# Side-chain recognition between a minibinder and a DUF2513 protein

A surface made largely of loops poses a mixed chemical problem. Its exposed hydrophobic side chains invite a nonpolar cover, while its charged groups and backbone amides need polar partners if they are to give up water. The site considered here, on a DUF2513 domain-containing protein from Rhodobacterales, combined such loops with a few strand residues.

Target sequence: MKRDDELIRSLLFEFEAAEDWLLVEPSFLGASRADRTRIGHINLLCDAGFMTQVGNGTFRLTNSGYDYLEAVRSDTVWNKTKEGASKLGGATLGMMFDLAKAYIKQEAAEKLGINL

The binder was a 64-residue protein with two helices.

Starting sequence: SEELIKQVYRKYRKKQMKVYNKKVKLIKKAKSDEDKLLVIKASDKAQNKILAQSAQEIQEILNA

Backbone model:
């Protein structure tokens, strides 16, 4: 399974939009390829420490997960992060976070006239 | 026999959907995080029972 970083980002937004601190994911017999792909990406978020499992098909976002969401919320930062990862030949989720933080610092310095 | 296995999946998927829908409703109504965790535990138990029943029926088809 190839990692889909847009799906990773959309899962974080989906969790934020939830009315509760829990993401409740259905896991039924005869799961489609799309369902398995989605669960696989949730597991990648867990491996990165951005989510944690609290039951079968039930997850919460960690502090690091919220921080990553905030970092990649801006389409401008997100597009730069994807471009930076591509120039490096790919990136772990941790490296994606580091890239996003670096671009946020650069953008803030330019807009606020401060040296970061 | 593959059609019979597909029928077992459809039957038990419907049961899993009922358990899932109840889980979602009860989590929304729960007044504490501890109560939500209890709902999750009960839902996990119900799902594990469904999976065991489906596995038994599939094994019977394969042994037939």

All structures and binding effects described here were computed rather than measured, and the predictions may be mistaken. Each design was made from the current lead, the best sequence up to that point, and compared with it.

## Design 1: Tyr9 to Ile

With Tyr9 mutated to Ile in its first helix, the binder was predicted to bind more tightly. The starting design could not be placed reliably on the target, whereas Ile9 rested against target Leu29. A compact aliphatic group may suit that loop leucine better than a bulky phenol does. This design became the current lead.

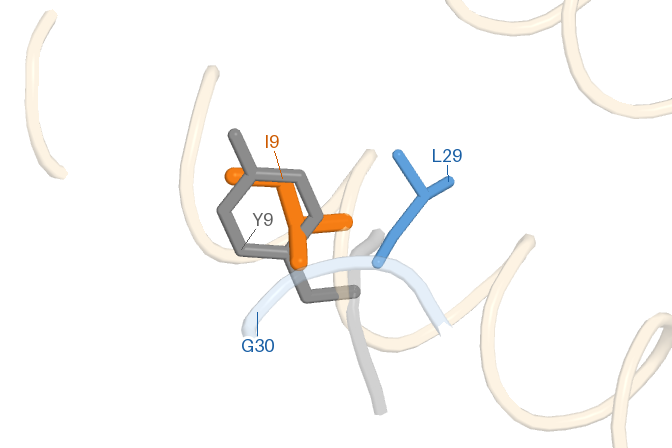
Binder Tyr9 to Ile, with the old side chain in gray, the new one in orange, and target Leu29 and Gly30 in blue. Dashes in these pictures mark polar contacts in a single prediction; the description keeps to bonds found in a majority of the models.

## Design 2: Tyr12 to Glu

Mutating Tyr12 to Glu gave a binder predicted to bind more weakly. The tyrosine, on the first helix, had only grazed target Leu29, yet without it the binding geometry became uncertain. So faint a contact explains little, although a carboxylate would be a poor neighbor for leucine. Tyr12 stayed.

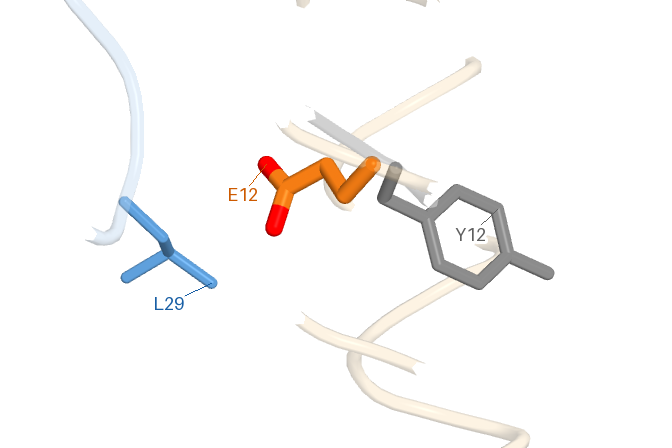
Binder Tyr12 to Glu, beside target Leu29.

## Design 3: Gln47 to Asp

The design carrying Gln47 to Asp, in the second helix, was predicted to bind much more tightly. Glutamine had scarcely reached target Asn56, but aspartate formed a hydrogen bond with it, plausibly because a carboxylate is a strong acceptor. Elsewhere, binder Lys36 met target Leu22, and a close approach of like charges between binder Asp33 and target Asp20 disappeared. The mutation was carried forward.

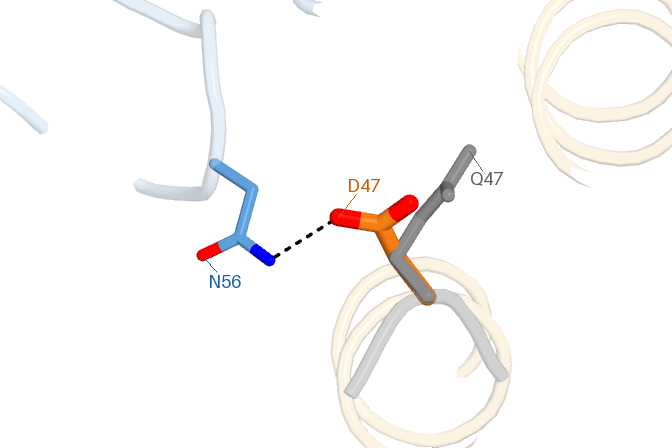
Binder Gln47 to Asp, with target Asn56.

## Design 4: Asp33 to Leu

After mutation of Asp33 to Leu, also in the second helix, the binder was predicted to bind more tightly. Aspartate had lain against target Trp21 and hydrogen-bonded to it; leucine instead contacted target Asp20 and Arg60. Binder Lys36 traded its packing against target Asp20 for a salt bridge with target Glu19, binder Leu37 reached target Val54, and binder Ile27 lost contact with target Leu22.

Removing a negative charge beside an acidic loop may have outweighed the lost hydrogen bond. Leu33 joined Ile9 and Asp47 in the current lead.

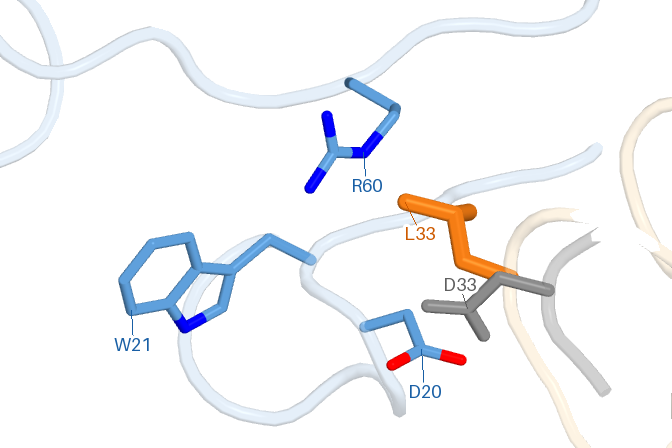
Binder Asp33 to Leu, among target Asp20, Trp21 and Arg60.

## Design 5: Lys23 to Glu

Lys23 to Glu, a charge reversal in the first helix, produced a design predicted to bind far more weakly. Lysine had leaned on target Val24 and hydrogen-bonded to target Thr58 and the backbone of target Asn56. The glutamate variant had no dependable placement and was set aside. A carboxylate cannot donate hydrogen bonds as an ammonium group does, which probably contributed.

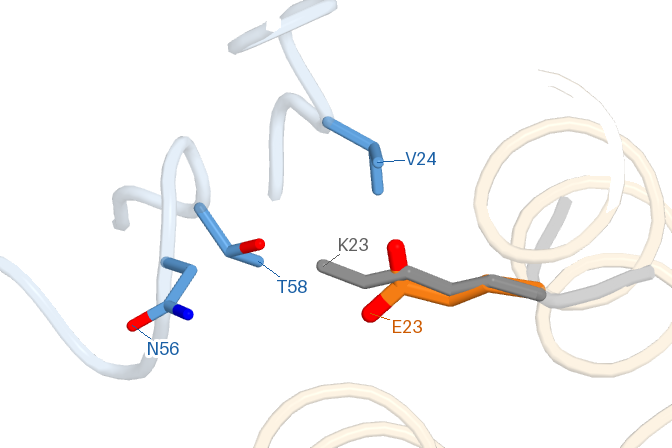
Binder Lys23 to Glu, superimposed on the earlier design's pose, with target Val24, Asn56 and Thr58.

## Design 6: Asp44 to Asn

With Asp44 mutated to Asn in the second helix, the binder was predicted to bind much more weakly. Both residues lay against target Gly55 and Asn56 and hydrogen-bonded to the latter's backbone. However, binder Asp47 lost its bond to target Asn56 and binder Leu33 left target Arg60, while binder Lys36 regained target Asp20. The charge may have mattered, though the local contacts did not show why. Asp44 was retained.

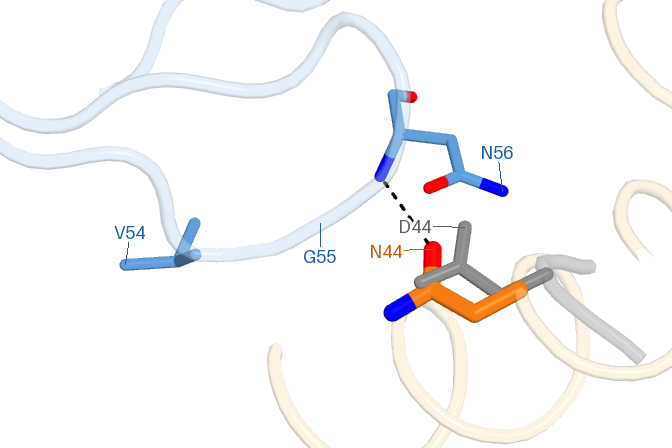
Binder Asp44 to Asn, facing target Val54, Gly55 and Asn56.

## Design 7: Ile9 to Leu and Asp47 to Glu

A design combining Ile9 to Leu with Asp47 to Glu was predicted to bind more tightly. Each position kept its chemistry and its partner: Leu9 touched target Leu29, and Glu47 hydrogen-bonded to target Asn56. Binder Tyr20 gained a hydrogen bond to the target's Asn56 backbone, and the binder's Val24 met the target's own Val24. Packing was lost between binder Tyr20, Lys23 and Leu33 and, respectively, target Phe28, Val24 and Asp20.

Altered branching and reach may have let the helices settle better, but neither mutation can be credited alone. Both passed into the current lead.

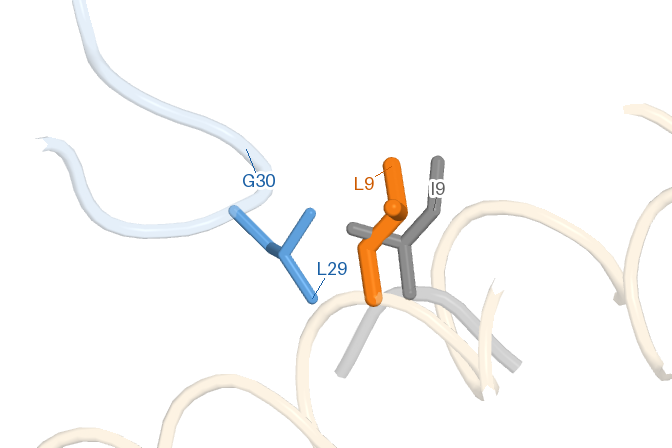
Binder Ile9 to Leu, near target Leu29 and Gly30.

## Design 8: Lys23 to Tyr and Ser54 to Tyr

Together, Lys23 to Tyr and Ser54 to Tyr yielded a binder predicted to bind far more weakly. Lys23 had linked target Thr58 and the target's Asn56 backbone, while Ser54, on the second helix, had just brushed target Leu29. With two added rings, no reliable arrangement emerged. Lost lysine bonds, crowding or both could have been responsible, and neither mutation was kept.

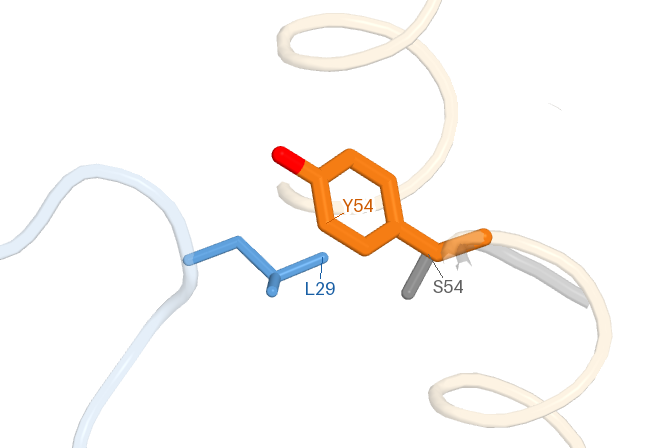
Binder Ser54 to Tyr, next to target Leu29.

## Design 9: Ile27 to Leu

The Ile27 to Leu design was predicted to bind more weakly. In the current lead this first-helix position again touched target Leu22, and leucine did likewise, while binder Tyr20 gained contact with target Phe28. These contacts did not explain the decline. Isoleucine, whose branching may fit the space better, remained.

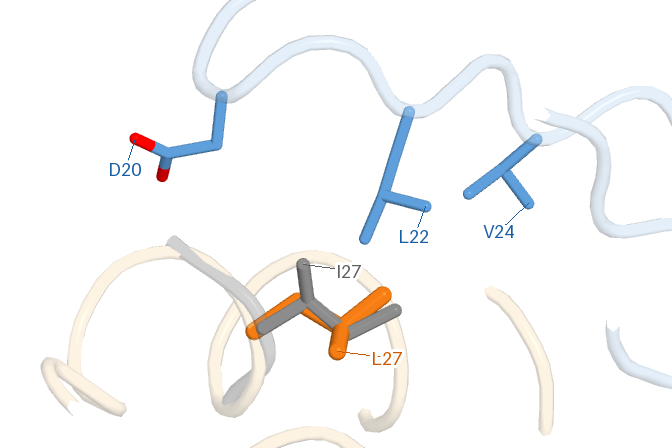
Binder Ile27 to Leu, with target Asp20, Leu22 and Val24.

## Design 10: Lys23 to Arg

When Lys23 was mutated to Arg, the binder was predicted to bind more weakly. Arginine preserved the hydrogen bonds to target Thr58 and the target's Asn56 backbone and added contact with target Val24; binder Ile40 also reached target Val54. Nothing in these contacts accounted for the result, but the broad guanidinium group may fit less comfortably than lysine's small tip. The current lead kept Lys23.

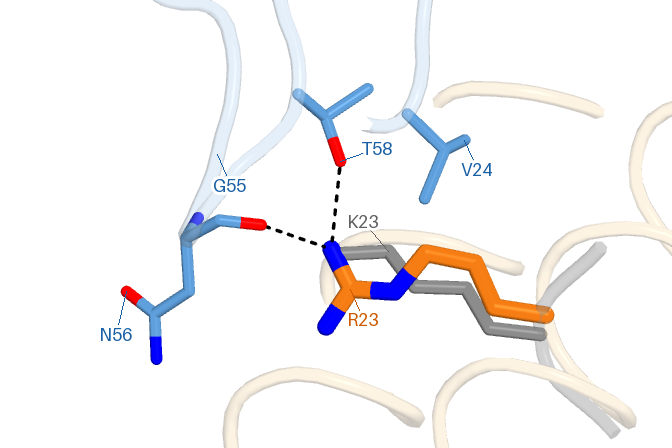
Binder Lys23 to Arg, among target Val24, Gly55, Asn56 and Thr58.

## Design 11: Lys23 to Thr and Asn48 to His

Pairing Lys23 to Thr with Asn48 to His gave a design predicted to bind much more weakly. Both original residues had hydrogen-bonded to target Asn56, one from each helix, and lysine had also engaged target Thr58. The variant's position on the target was uncertain. Threonine was probably too short to replace lysine, though the histidine's share could not be separated. Both mutations were dropped.

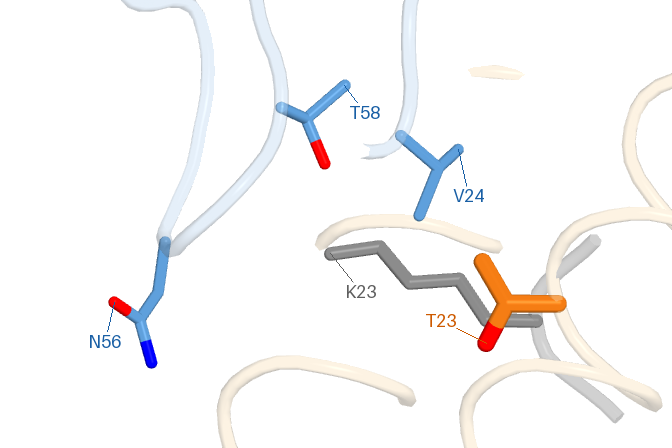
Binder Lys23 to Thr, with target Val24, Asn56 and Thr58.

## Design 12: Ile40 to Val

Ile40 to Val, in the second helix, left predicted binding essentially unchanged. Isoleucine had sat against target Thr58, whereas valine made only glancing contact with target Leu22, Val54, Gly55 and Thr58. New packing of binder Lys23 against target Thr58, and of binder Lys36 against target Asp20, may have offset the missing carbon. With no gain, Ile40 stayed.

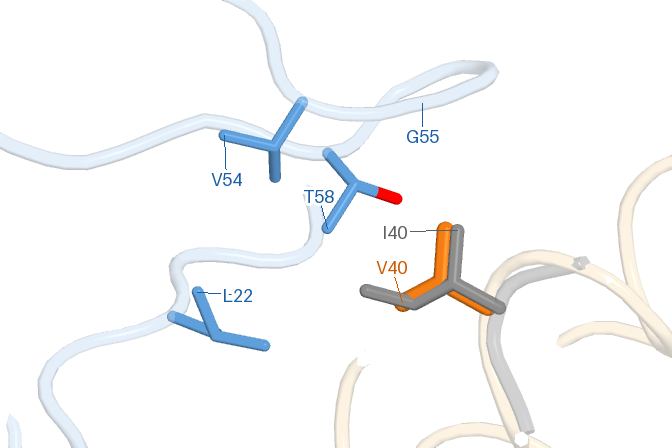
Binder Ile40 to Val, facing target Leu22, Val54, Gly55 and Thr58.

## Design 13: Lys36 to Leu

A binder with Lys36 mutated to Leu was predicted to bind more weakly. Leucine maintained this second-helix contact with target Leu22 but could not reproduce lysine's salt bridge to target Asp20. Binder Ile40 also shifted from target Thr58 to target Val54. Lysine, which was retained, seemed to serve twice, offering its hydrocarbon stem to the leucine and its charge to the acid.

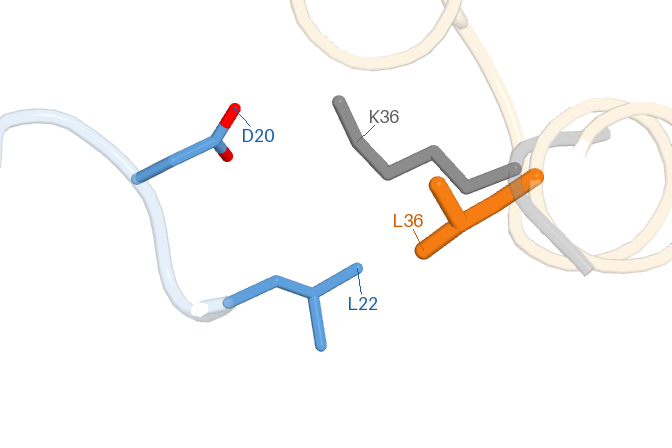
Binder Lys36 to Leu, beside target Asp20 and Leu22.

## Design 14: Ile40 to Ala

Shortening Ile40 to Ala produced a binder predicted to bind far more weakly. Isoleucine had covered target Thr58, and with alanine the complex could not be modelled with confidence. Since valine had been tolerated, the position probably needed a minimum of nonpolar bulk to reach the target's strands. The current lead was unchanged.

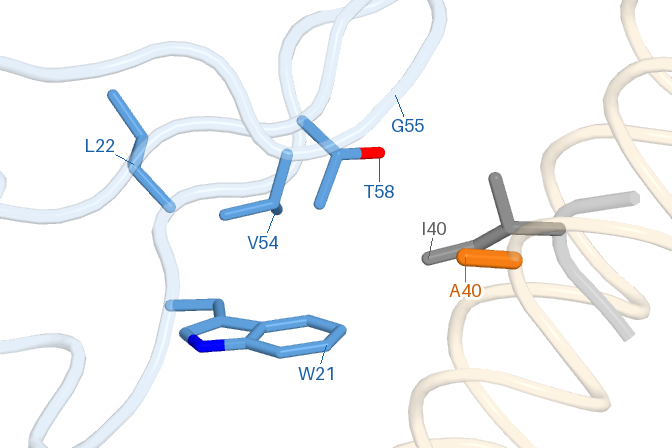
Binder Ile40 to Ala, with target Trp21, Leu22, Val54, Gly55 and Thr58.

## Design 15: Ile27 to Thr

With Ile27 mutated to Thr, the design was predicted to bind much more weakly. Isoleucine had rested on target Leu22; the threonine variant lacked a well-defined binding mode. Threonine branches at the same carbon but is smaller and polar, so this result and the leucine variant suggested a need for both hydrophobicity and shape. Ile27 was kept.

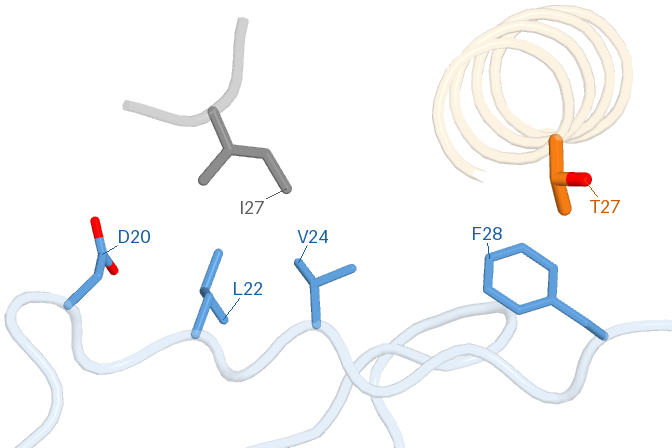
Binder Ile27 to Thr, overlaid on the earlier design's pose, with target Asp20, Leu22, Val24 and Phe28.

## Design 16: Arg13 to His

Arg13 to His, in the first helix, gave a binder predicted to bind far more weakly. Histidine still touched target Phe28 but lacked arginine's hydrogen bond to the backbone of target Leu29. Binder Gln16 and Tyr20 also lost their respective bonds to the backbone of target Ser27 and Asn56, and binder Lys36 left target Leu22.

Binder Tyr20, Lys23 and Leu33 regained packing against target Phe28, Val24 and Asp20, apparently without compensating. Arginine's long reach may have held the loop in register for other bonds, and it remained in the current lead.

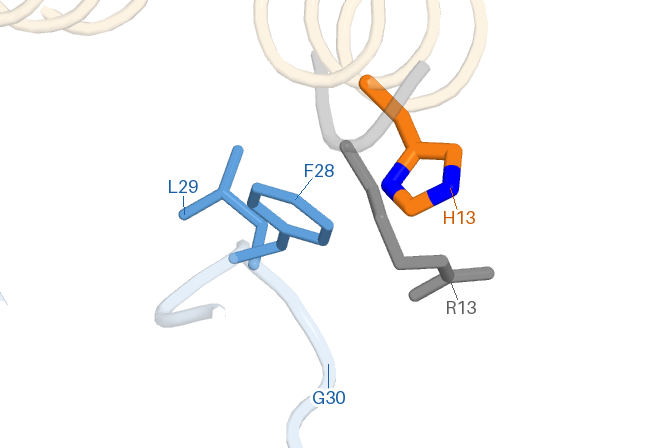
Binder Arg13 to His, alongside target Phe28, Leu29 and Gly30.

## Design 17: Asp44 to Asn

Asp44 to Asn, now in a binder containing Leu9 and Glu47, gave a design predicted to bind much more weakly. Asparagine preserved the contacts with target Gly55 and Asn56, including the backbone hydrogen bond. Binder Tyr20 exchanged its bond to the target's Asn56 backbone for contact with target Phe28, binder Lys23 met target Val24, and binder Lys36 formed a salt bridge with target Glu19.

In both backgrounds, neutralizing position 44 cost another binder residue its bond to target Asn56, suggesting that the carboxylate helped organize that network. The mutation was not adopted.

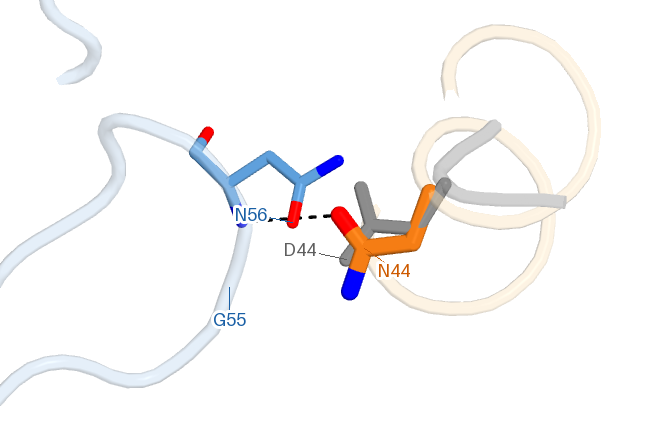
Binder Asp44 to Asn, with target Gly55 and Asn56.

## What the target asked of a binder

Design 7 was the best of the series. It differed from the start by Tyr9 to Leu, Asp33 to Leu and Gln47 to Glu, and was predicted to bind much more tightly, through a confidently modelled interface.

Final sequence: SEELIKQVLRKYRKKQMKVYNKKVKLIKKAKSLEDKLLVIKASDKAENKILAQSAQEIQEILNA

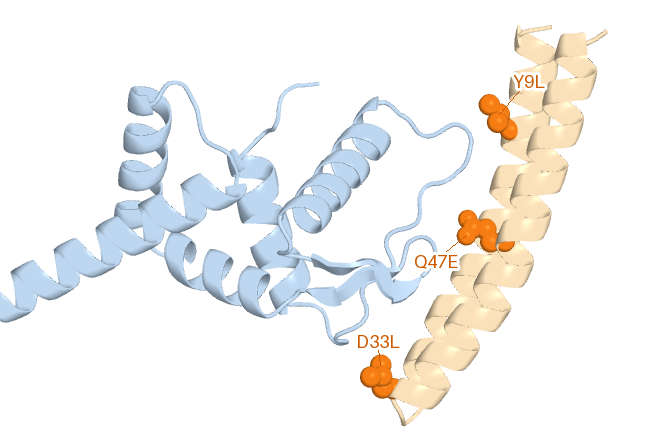
The whole final complex, with the target in pale blue, the binder in pale orange and the side chains that differ from the start as orange spheres.

The predictions favored a polar network around target Asn56 and Thr58, supplied by binder Lys23, Asp44 and an acidic residue at 47. Binder Tyr20 and Asn48 also took part, though neither was varied alone. At the target loop from Ser27 to Leu29, they favored an aliphatic residue at binder position 9, tyrosine at 12 and the long donor Arg13, with binder Gln16, Met17 and Leu51 completing the modelled cover. Around target Leu22 and the nearby strands, they favored binder Ile27 and either isoleucine or valine at 40. Near target Glu19 and Asp20, they favored binder Lys36, and leucine over aspartate at 33.

The changes to avoid, on these predictions, were replacing binder Lys23, removing the charge at 36 or 44, placing an acid at 12, shortening Arg13, and making position 27 polar or position 40 very small. Even conservative mutations that preserved their own contacts, such as Ile27 to Leu and Lys23 to Arg, could weaken predicted binding.